A helical minibinder against a mycobacterial antibiotic biosynthesis monooxygenase

The target, the monooxygenase or possibly one domain of it, has the sequence: MAVIVILELQFKPESVAAGRELMSRTLEVTRAFDGNLQTDVWVDEDDEAHWLIYEVWDSVEHDEAYRRFRAGEGKVTELPPLLAAPPNKKRYTTADV

The starting binder, 87 residues long, has the sequence: SEEELAREFRAVLAEARRRGFSPEDLDRLERLFDELVEANGGSPRFNPFRAYFEKARERVERGEGSPEEIAKKLEAILRALLAMARQ

The site on the target combines nonpolar side chains (Val29, Ala32 and Phe69 in helices, Phe33 in a loop) with polar ones, including Arg25, Glu28, Arg31, Asp34, Asn36 and Glu73. The binder meets it with helices 3 and 4. Every structure and every effect on binding described here is computed, not measured. Each mutant is made from, and compared with, the best design so far, called the template. Edited residues always belong to the binder.

The first mutant changes Pro48 to Ser and Ala80 to Asn. Pro48, in helix 3, rests against target Phe33 and Phe69, and Ala80, in helix 4, against target Val29. The calculation strongly disfavors the pair and finds no reliable binding arrangement. Both edits bring polar groups to nonpolar surfaces, where they would probably shed water without gaining a partner.

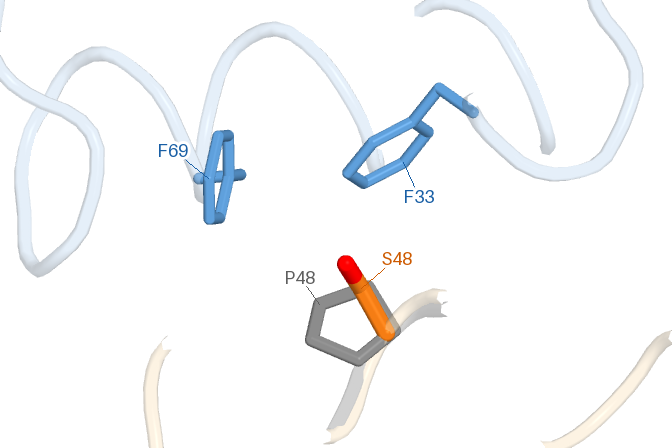
Pro48 to Ser, overlaid on the template's pose near target Phe33 and Phe69, with the old side chain gray, the new one orange and target residues blue. These views use one predicted model apiece and draw its polar contacts as dashes; the text follows the consensus of the predictions, so the two can differ.

The next mutant combines Val37 to Ile, Ala51 to Lys and Lys55 to Ala. Val37, in helix 2, has no regular target contact. In helix 3, Ala51 grazes target Asp34 and Lys55 forms a salt bridge with it. This mutant is heavily disfavored, and its placement is uncertain. Loss of the salt bridge is a plausible cause, and the new lysine a turn away evidently does not rescue the design.

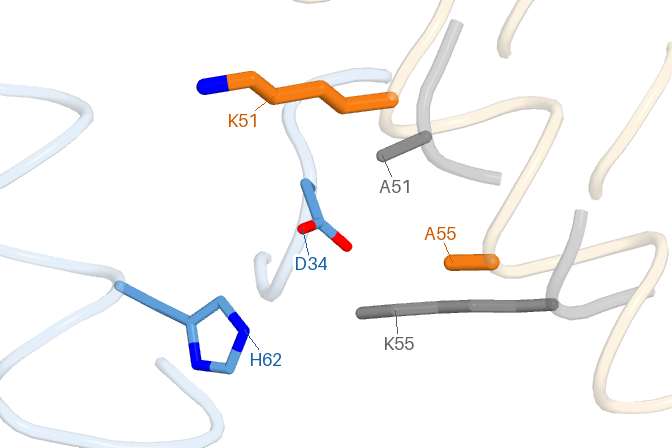
Lys55 to Ala and Ala51 to Lys, overlaid on the template's pose, with target Asp34 and His62.

In helix 4, Ile77 to Trp and Arg86 to Val replace residues that only brush target Ala32 and Arg25, respectively. The calculation disfavors them by a wide margin and cannot place the binder with confidence. Such light contacts do not explain the result, though Ile77 may have a packing role within the binder.

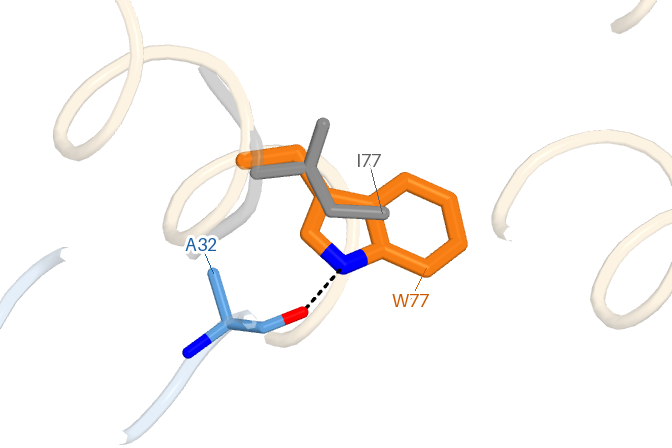
Ile77 to Trp beside target Ala32.

Also in helix 4 are Ala83 to Val and Met84 to Leu. Ala83 just reaches target Arg25 and Glu28, while Met84 lies against target Val29 and Phe69. The pair is strongly favored and becomes the template. Val83 now packs against Arg25 and Val29 of the target, Leu84 keeps the methionine's partners, and binder Phe49 gains contact with target Phe69. Valine probably fills space that alanine left open, and leucine has less flexibility to lose than methionine, but their contributions cannot be separated.

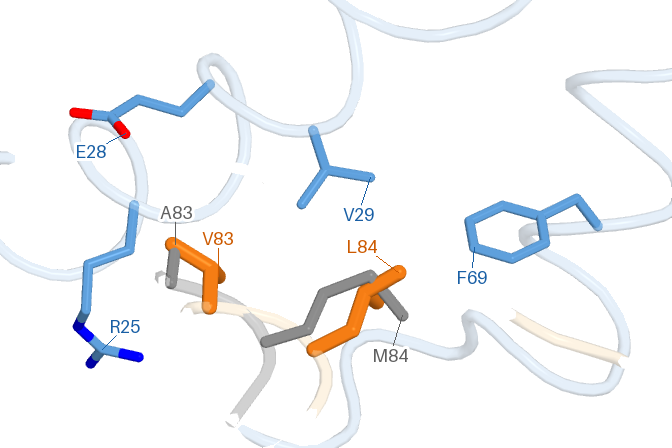
Met84 to Leu and Ala83 to Val with target Arg25, Glu28, Val29 and Phe69.

Phe49 to Arg, Lys55 to Tyr and Ile77 to Phe come next. Phe49, in helix 3, sits among target Val29, Ala32, Phe33 and Phe69, while Lys55 pairs with target Asp34 and Ile77 skims target Ala32. The calculation goes strongly against this mutant, giving no dependable complex. A charge in the nonpolar patch could be responsible, as could the missing salt bridge or the changed shape at 77.

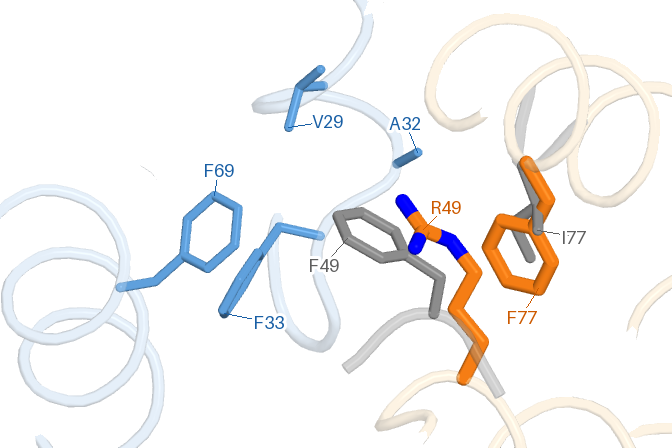
Phe49 to Arg and Ile77 to Phe, overlaid on the template's pose, with target Val29, Ala32, Phe33 and Phe69.

Arg45 to Glu and Ala76 to Gly alter a helix 3 residue lying against target Glu73 and a helix 4 residue just touching target Ala32. The calculation is essentially indifferent, so the template stays. Both contacts persist. Binder Pro48 gains a backbone-to-backbone hydrogen bond with target Asp34, while binder Phe49 loses target Phe69. That a charge reversal is tolerated beside a glutamate suggests that position 45 contributes mainly through packing.

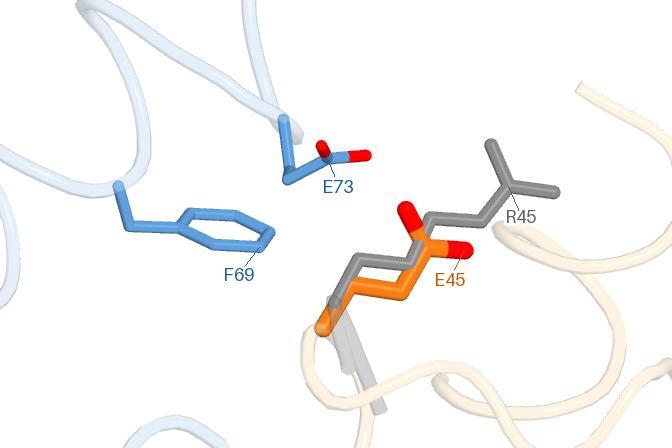
Arg45 to Glu with target Phe69 and Glu73.

Another mutant pairs Ile77 to Ser with Ala80 to Ser, at residues that graze target Ala32 and pack against target Val29, respectively. It is strongly disfavored, with no convincing bound structure. Serine removes much of the bulk at 77 and brings a hydroxyl to a nonpolar contact at 80, and either could unsettle this face of helix 4.

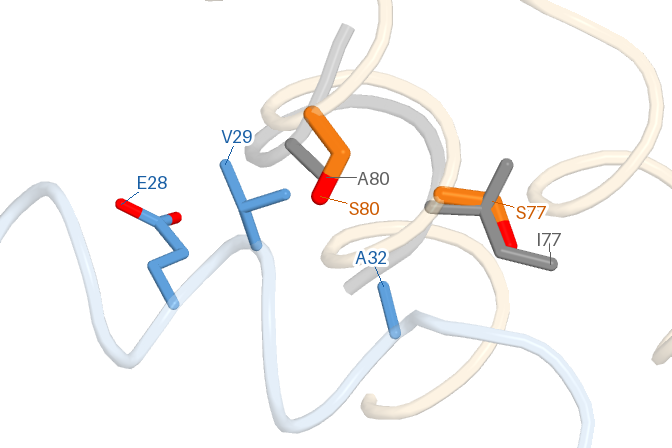
Ala80 to Ser and Ile77 to Ser with target Glu28, Val29 and Ala32.

Pro48 to Val is combined with Lys73 to Tyr. In the template, Pro48 contacts target Phe33, and Lys73, in helix 4, hydrogen bonds to the backbone of target Arg31. The combination is heavily disfavored, and how it would dock is unclear. Tyrosine cannot mimic an ammonium group donating to backbone carbonyls, and valine, although nonpolar, lacks proline's ring. Either difference may matter.

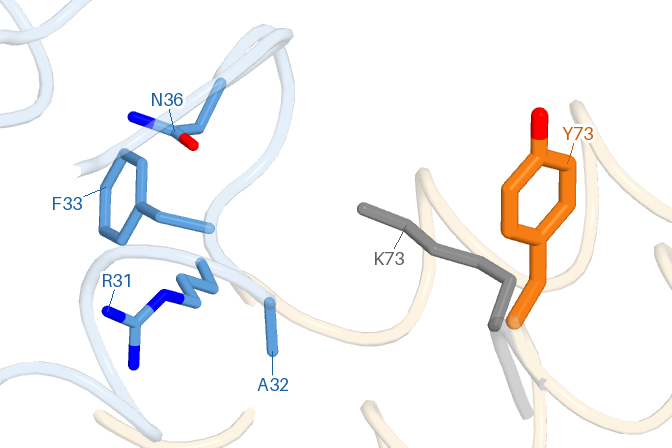
Lys73 to Tyr, overlaid on the template's pose, with target Arg31, Ala32, Phe33 and Asn36.

Phe49 to Tyr and Lys55 to Leu act on the ring in the target's nonpolar patch and the salt bridge to target Asp34. The calculation strongly disfavors this mutant. Tyr49 hydrogen bonds to the backbone of target Val29 and still packs on target Ala32 and Phe33, but its packing with Val29 and Phe69 is gone. Leu55 finds no steady partner. The new hydrogen bond apparently does not repay the lost packing and charge pairing.

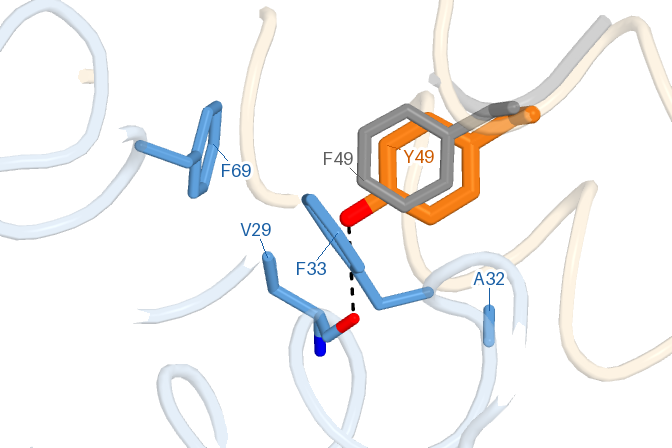
Phe49 to Tyr with target Val29, Ala32, Phe33 and Phe69.

Arg45 to Ile, Arg50 to Lys and Ala51 to Pro all fall in helix 3. Arg45 lies on target Glu73, Arg50 has no consistent target contact, and Ala51 rests on target Asp34. The calculation favors the set, which becomes the template. Ile45 packs against target Phe69 as well as Glu73, while Lys50 stays clear and Pro51 only grazes target Asp34. Binder Pro48 regains target Phe69 as binder Phe49 loses it, and binder Lys73 recovers a hydrogen bond to the backbone of target Phe33. Added nonpolar contact at 45 is a reasonable explanation, though no edit is tested alone.

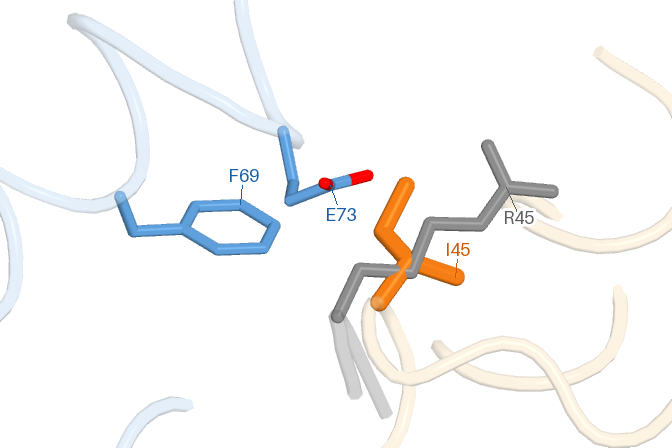
Arg45 to Ile with target Phe69 and Glu73.

Phe49 to Arg is next joined by Ala80 to Met. Both original residues contact target Val29, and Phe49 also covers target Ala32 and Phe33. Here the calculation is strongly unfavorable and settles on no trustworthy pose. Arginine is probably ill suited to this patch. Methionine is nonpolar, but like asparagine and serine it is larger than alanine, so space at 80 may be limited.

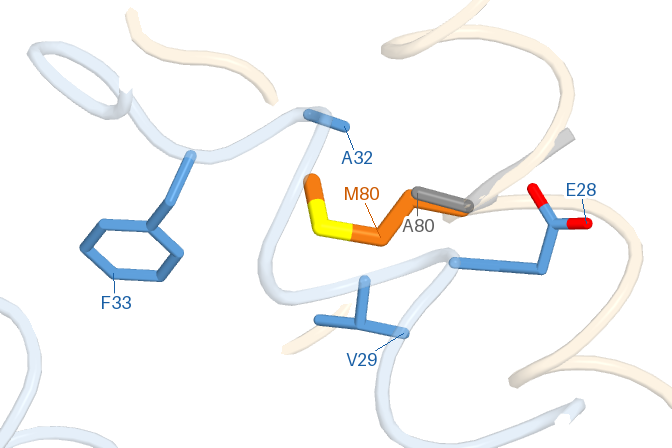
Ala80 to Met, overlaid on the template's pose, with target Glu28, Val29, Ala32 and Phe33.

Ile45 to Leu and Phe49 to Tyr modify the contact with target Phe69 and Glu73 and the contact with target Val29, Ala32 and Phe33. The mutant is disfavored by a large margin. Leu45 keeps its partners, while Tyr49 again trades packing on target Val29 for a hydrogen bond to its backbone. Binder Pro51 settles onto target Asp34, but binder Pro48 loses target Phe69 and binder Lys73 loses its bond to target Phe33. With Lys55 intact this time, suspicion falls on the tyrosine hydroxyl, which may shift the binder's seating.

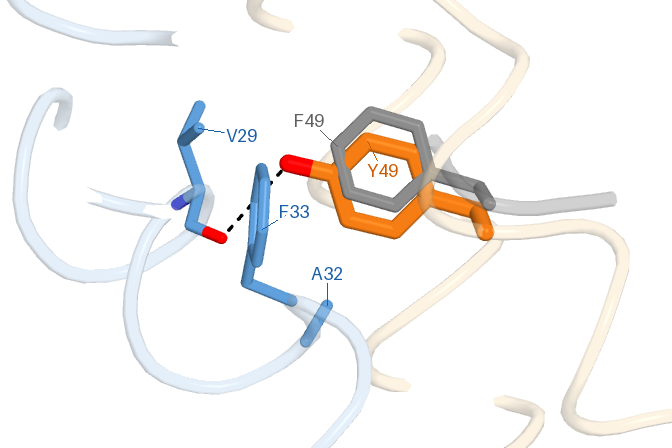
Phe49 to Tyr with target Val29, Ala32 and Phe33.

A further mutant has Ile45 to Leu, Phe49 to Trp and Ile77 to Glu. The first two residues cover the target's nonpolar patch, and the third brushes target Ala32. The calculation strongly disfavors it and offers no reliable complex. Tryptophan may not fit a space that suits phenylalanine, and glutamate puts a charge where a nonpolar side chain was.

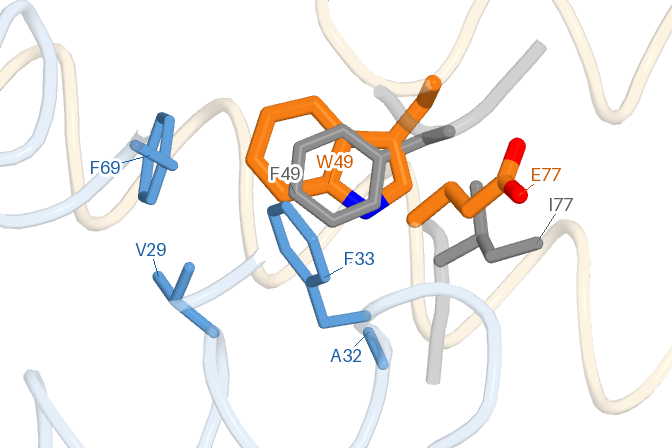
Phe49 to Trp and Ile77 to Glu with target Val29, Ala32, Phe33 and Phe69.

Pro51 to Leu and Lys55 to His both concern target Asp34, which Pro51 grazes and Lys55 holds in a salt bridge. This pair is heavily disfavored. Leu51 packs against the aspartate, but His55 hardly reaches it, and binder Pro48 loses target Phe69. Histidine is shorter than lysine and mostly uncharged at neutral pH, and the extra packing probably cannot replace the ion pair.

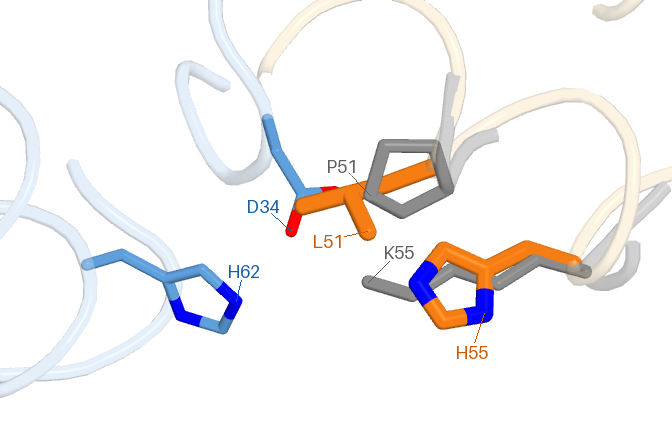
Lys55 to His and Pro51 to Leu with target Asp34 and His62.

Ile45 to Asp, Phe49 to Leu and Ile77 to Phe change, in turn, contacts with target Phe69 and Glu73, with target Val29, Ala32 and Phe33, and, lightly, with target Ala32. The result is strongly disfavored, and the bound position is in doubt. Since glutamate was tolerated at 45, negative charge there is an unlikely sole cause. The altered shapes at 49 and 77 are likelier ones.

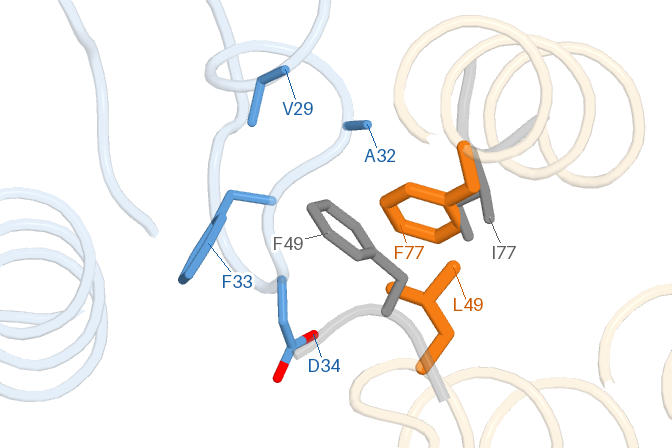
Phe49 to Leu and Ile77 to Phe, overlaid on the template's pose, with target Val29, Ala32, Phe33 and Asp34.

Phe49 to Arg is then paired with Ile77 to Leu, replacing the ring on target Val29, Ala32 and Phe33 and the side chain that skims Ala32. The calculation disfavors this strongly and yields no credible docking. Arginine is the more drastic change and the likelier cause, but the mutant does not show leucine at 77 to be harmless.

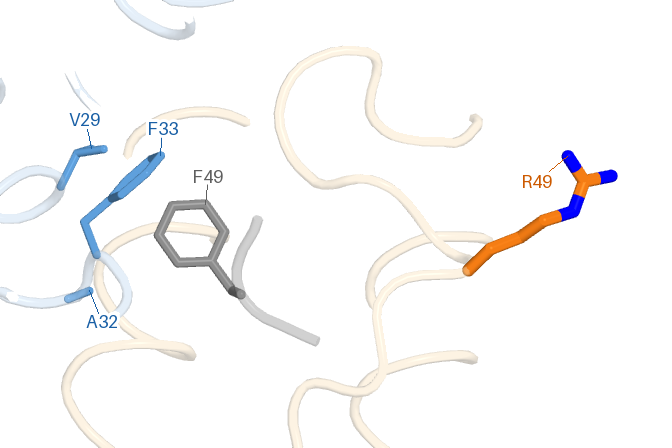
Phe49 to Arg, overlaid on the template's pose, with target Val29, Ala32 and Phe33.

Arg17 to His, in helix 1, and Asn40 to Ala, in helix 2, replace residues with no steady target contact. The calculation favors the pair, and it is carried forward as the template. Neither new residue engages the target, so contacts do not explain the gain. Alanine's preference for helices might help the binder's own fold.

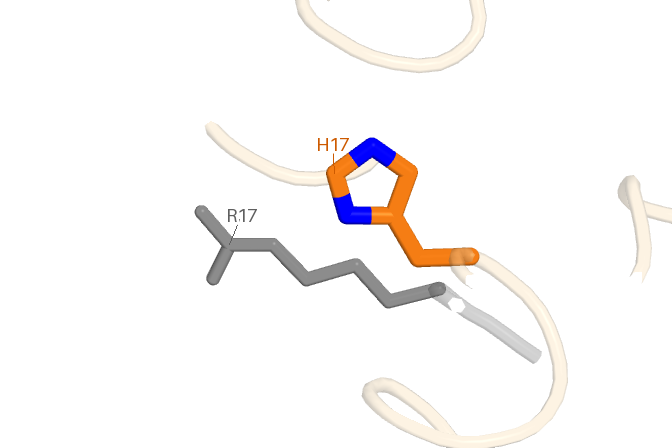
Arg17 to His, with no target residue close enough to be drawn.

Ile45 to Val and Glu58 to Asp shorten two helix 3 side chains, one lying on target Phe69 and Glu73, the other without a regular partner. The calculation shows no clear preference, and the template is retained. Val45 keeps both contacts and Asp58 makes none, although binder Phe49 loses its packing on target Val29. A smaller branched side chain seems sufficient at 45.

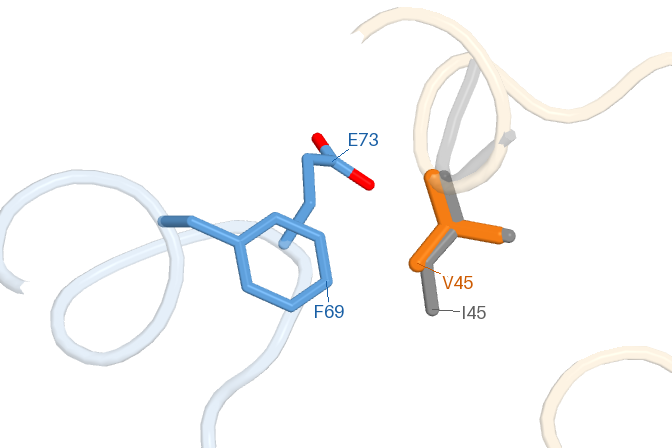
Ile45 to Val with target Phe69 and Glu73.

The best design overall is therefore the template carrying Arg17 to His, Asn40 to Ala, Arg45 to Ile, Arg50 to Lys, Ala51 to Pro, Ala83 to Val and Met84 to Leu. It is strongly favored over the starting binder, and its interface is predicted with confidence. Its sequence is: SEEELAREFRAVLAEAHRRGFSPEDLDRLERLFDELVEAAGGSPIFNPFKPYFEKARERVERGEGSPEEIAKKLEAILRALLVLARQ

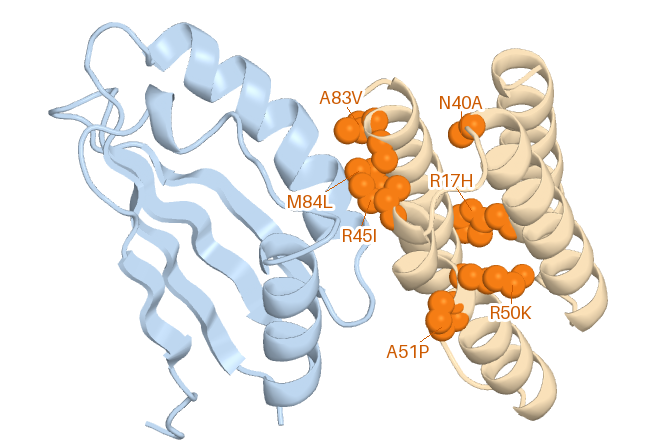
The whole final complex, with the target pale blue, the binder pale orange and the side chains that differ from the start as orange spheres.

Against this target, the predictions favor a closely fitted nonpolar core. Binder Phe49 covers target Val29, Ala32 and Phe33, and binder Pro48 lies on target Phe33 and Phe69. Isoleucine or valine at 45 reaches target Phe69 and Glu73. From helix 4, alanine at 80, valine at 83 and leucine at 84 gather around target Val29, with the valine extending to target Arg25 and Glu28, while a small residue at 76 faces target Ala32. Around this core, the favored design places long, positive side chains: Lys55 for target Asp34, Lys73 for the backbone of target Arg31, Phe33 and Asn36, and Arg79, never edited, for target Glu28.

The predictions argue against replacing Phe49, even with another aromatic residue, against enlarging Ala80 or making it polar, and against giving up Pro48 or either lysine. Ile77 also seems best kept, despite its slight target contact. Because edits always came in groups, these cautions are inferences, firmest at 49, 55, 77 and 80, where several different replacements all appear in strongly disfavored mutants.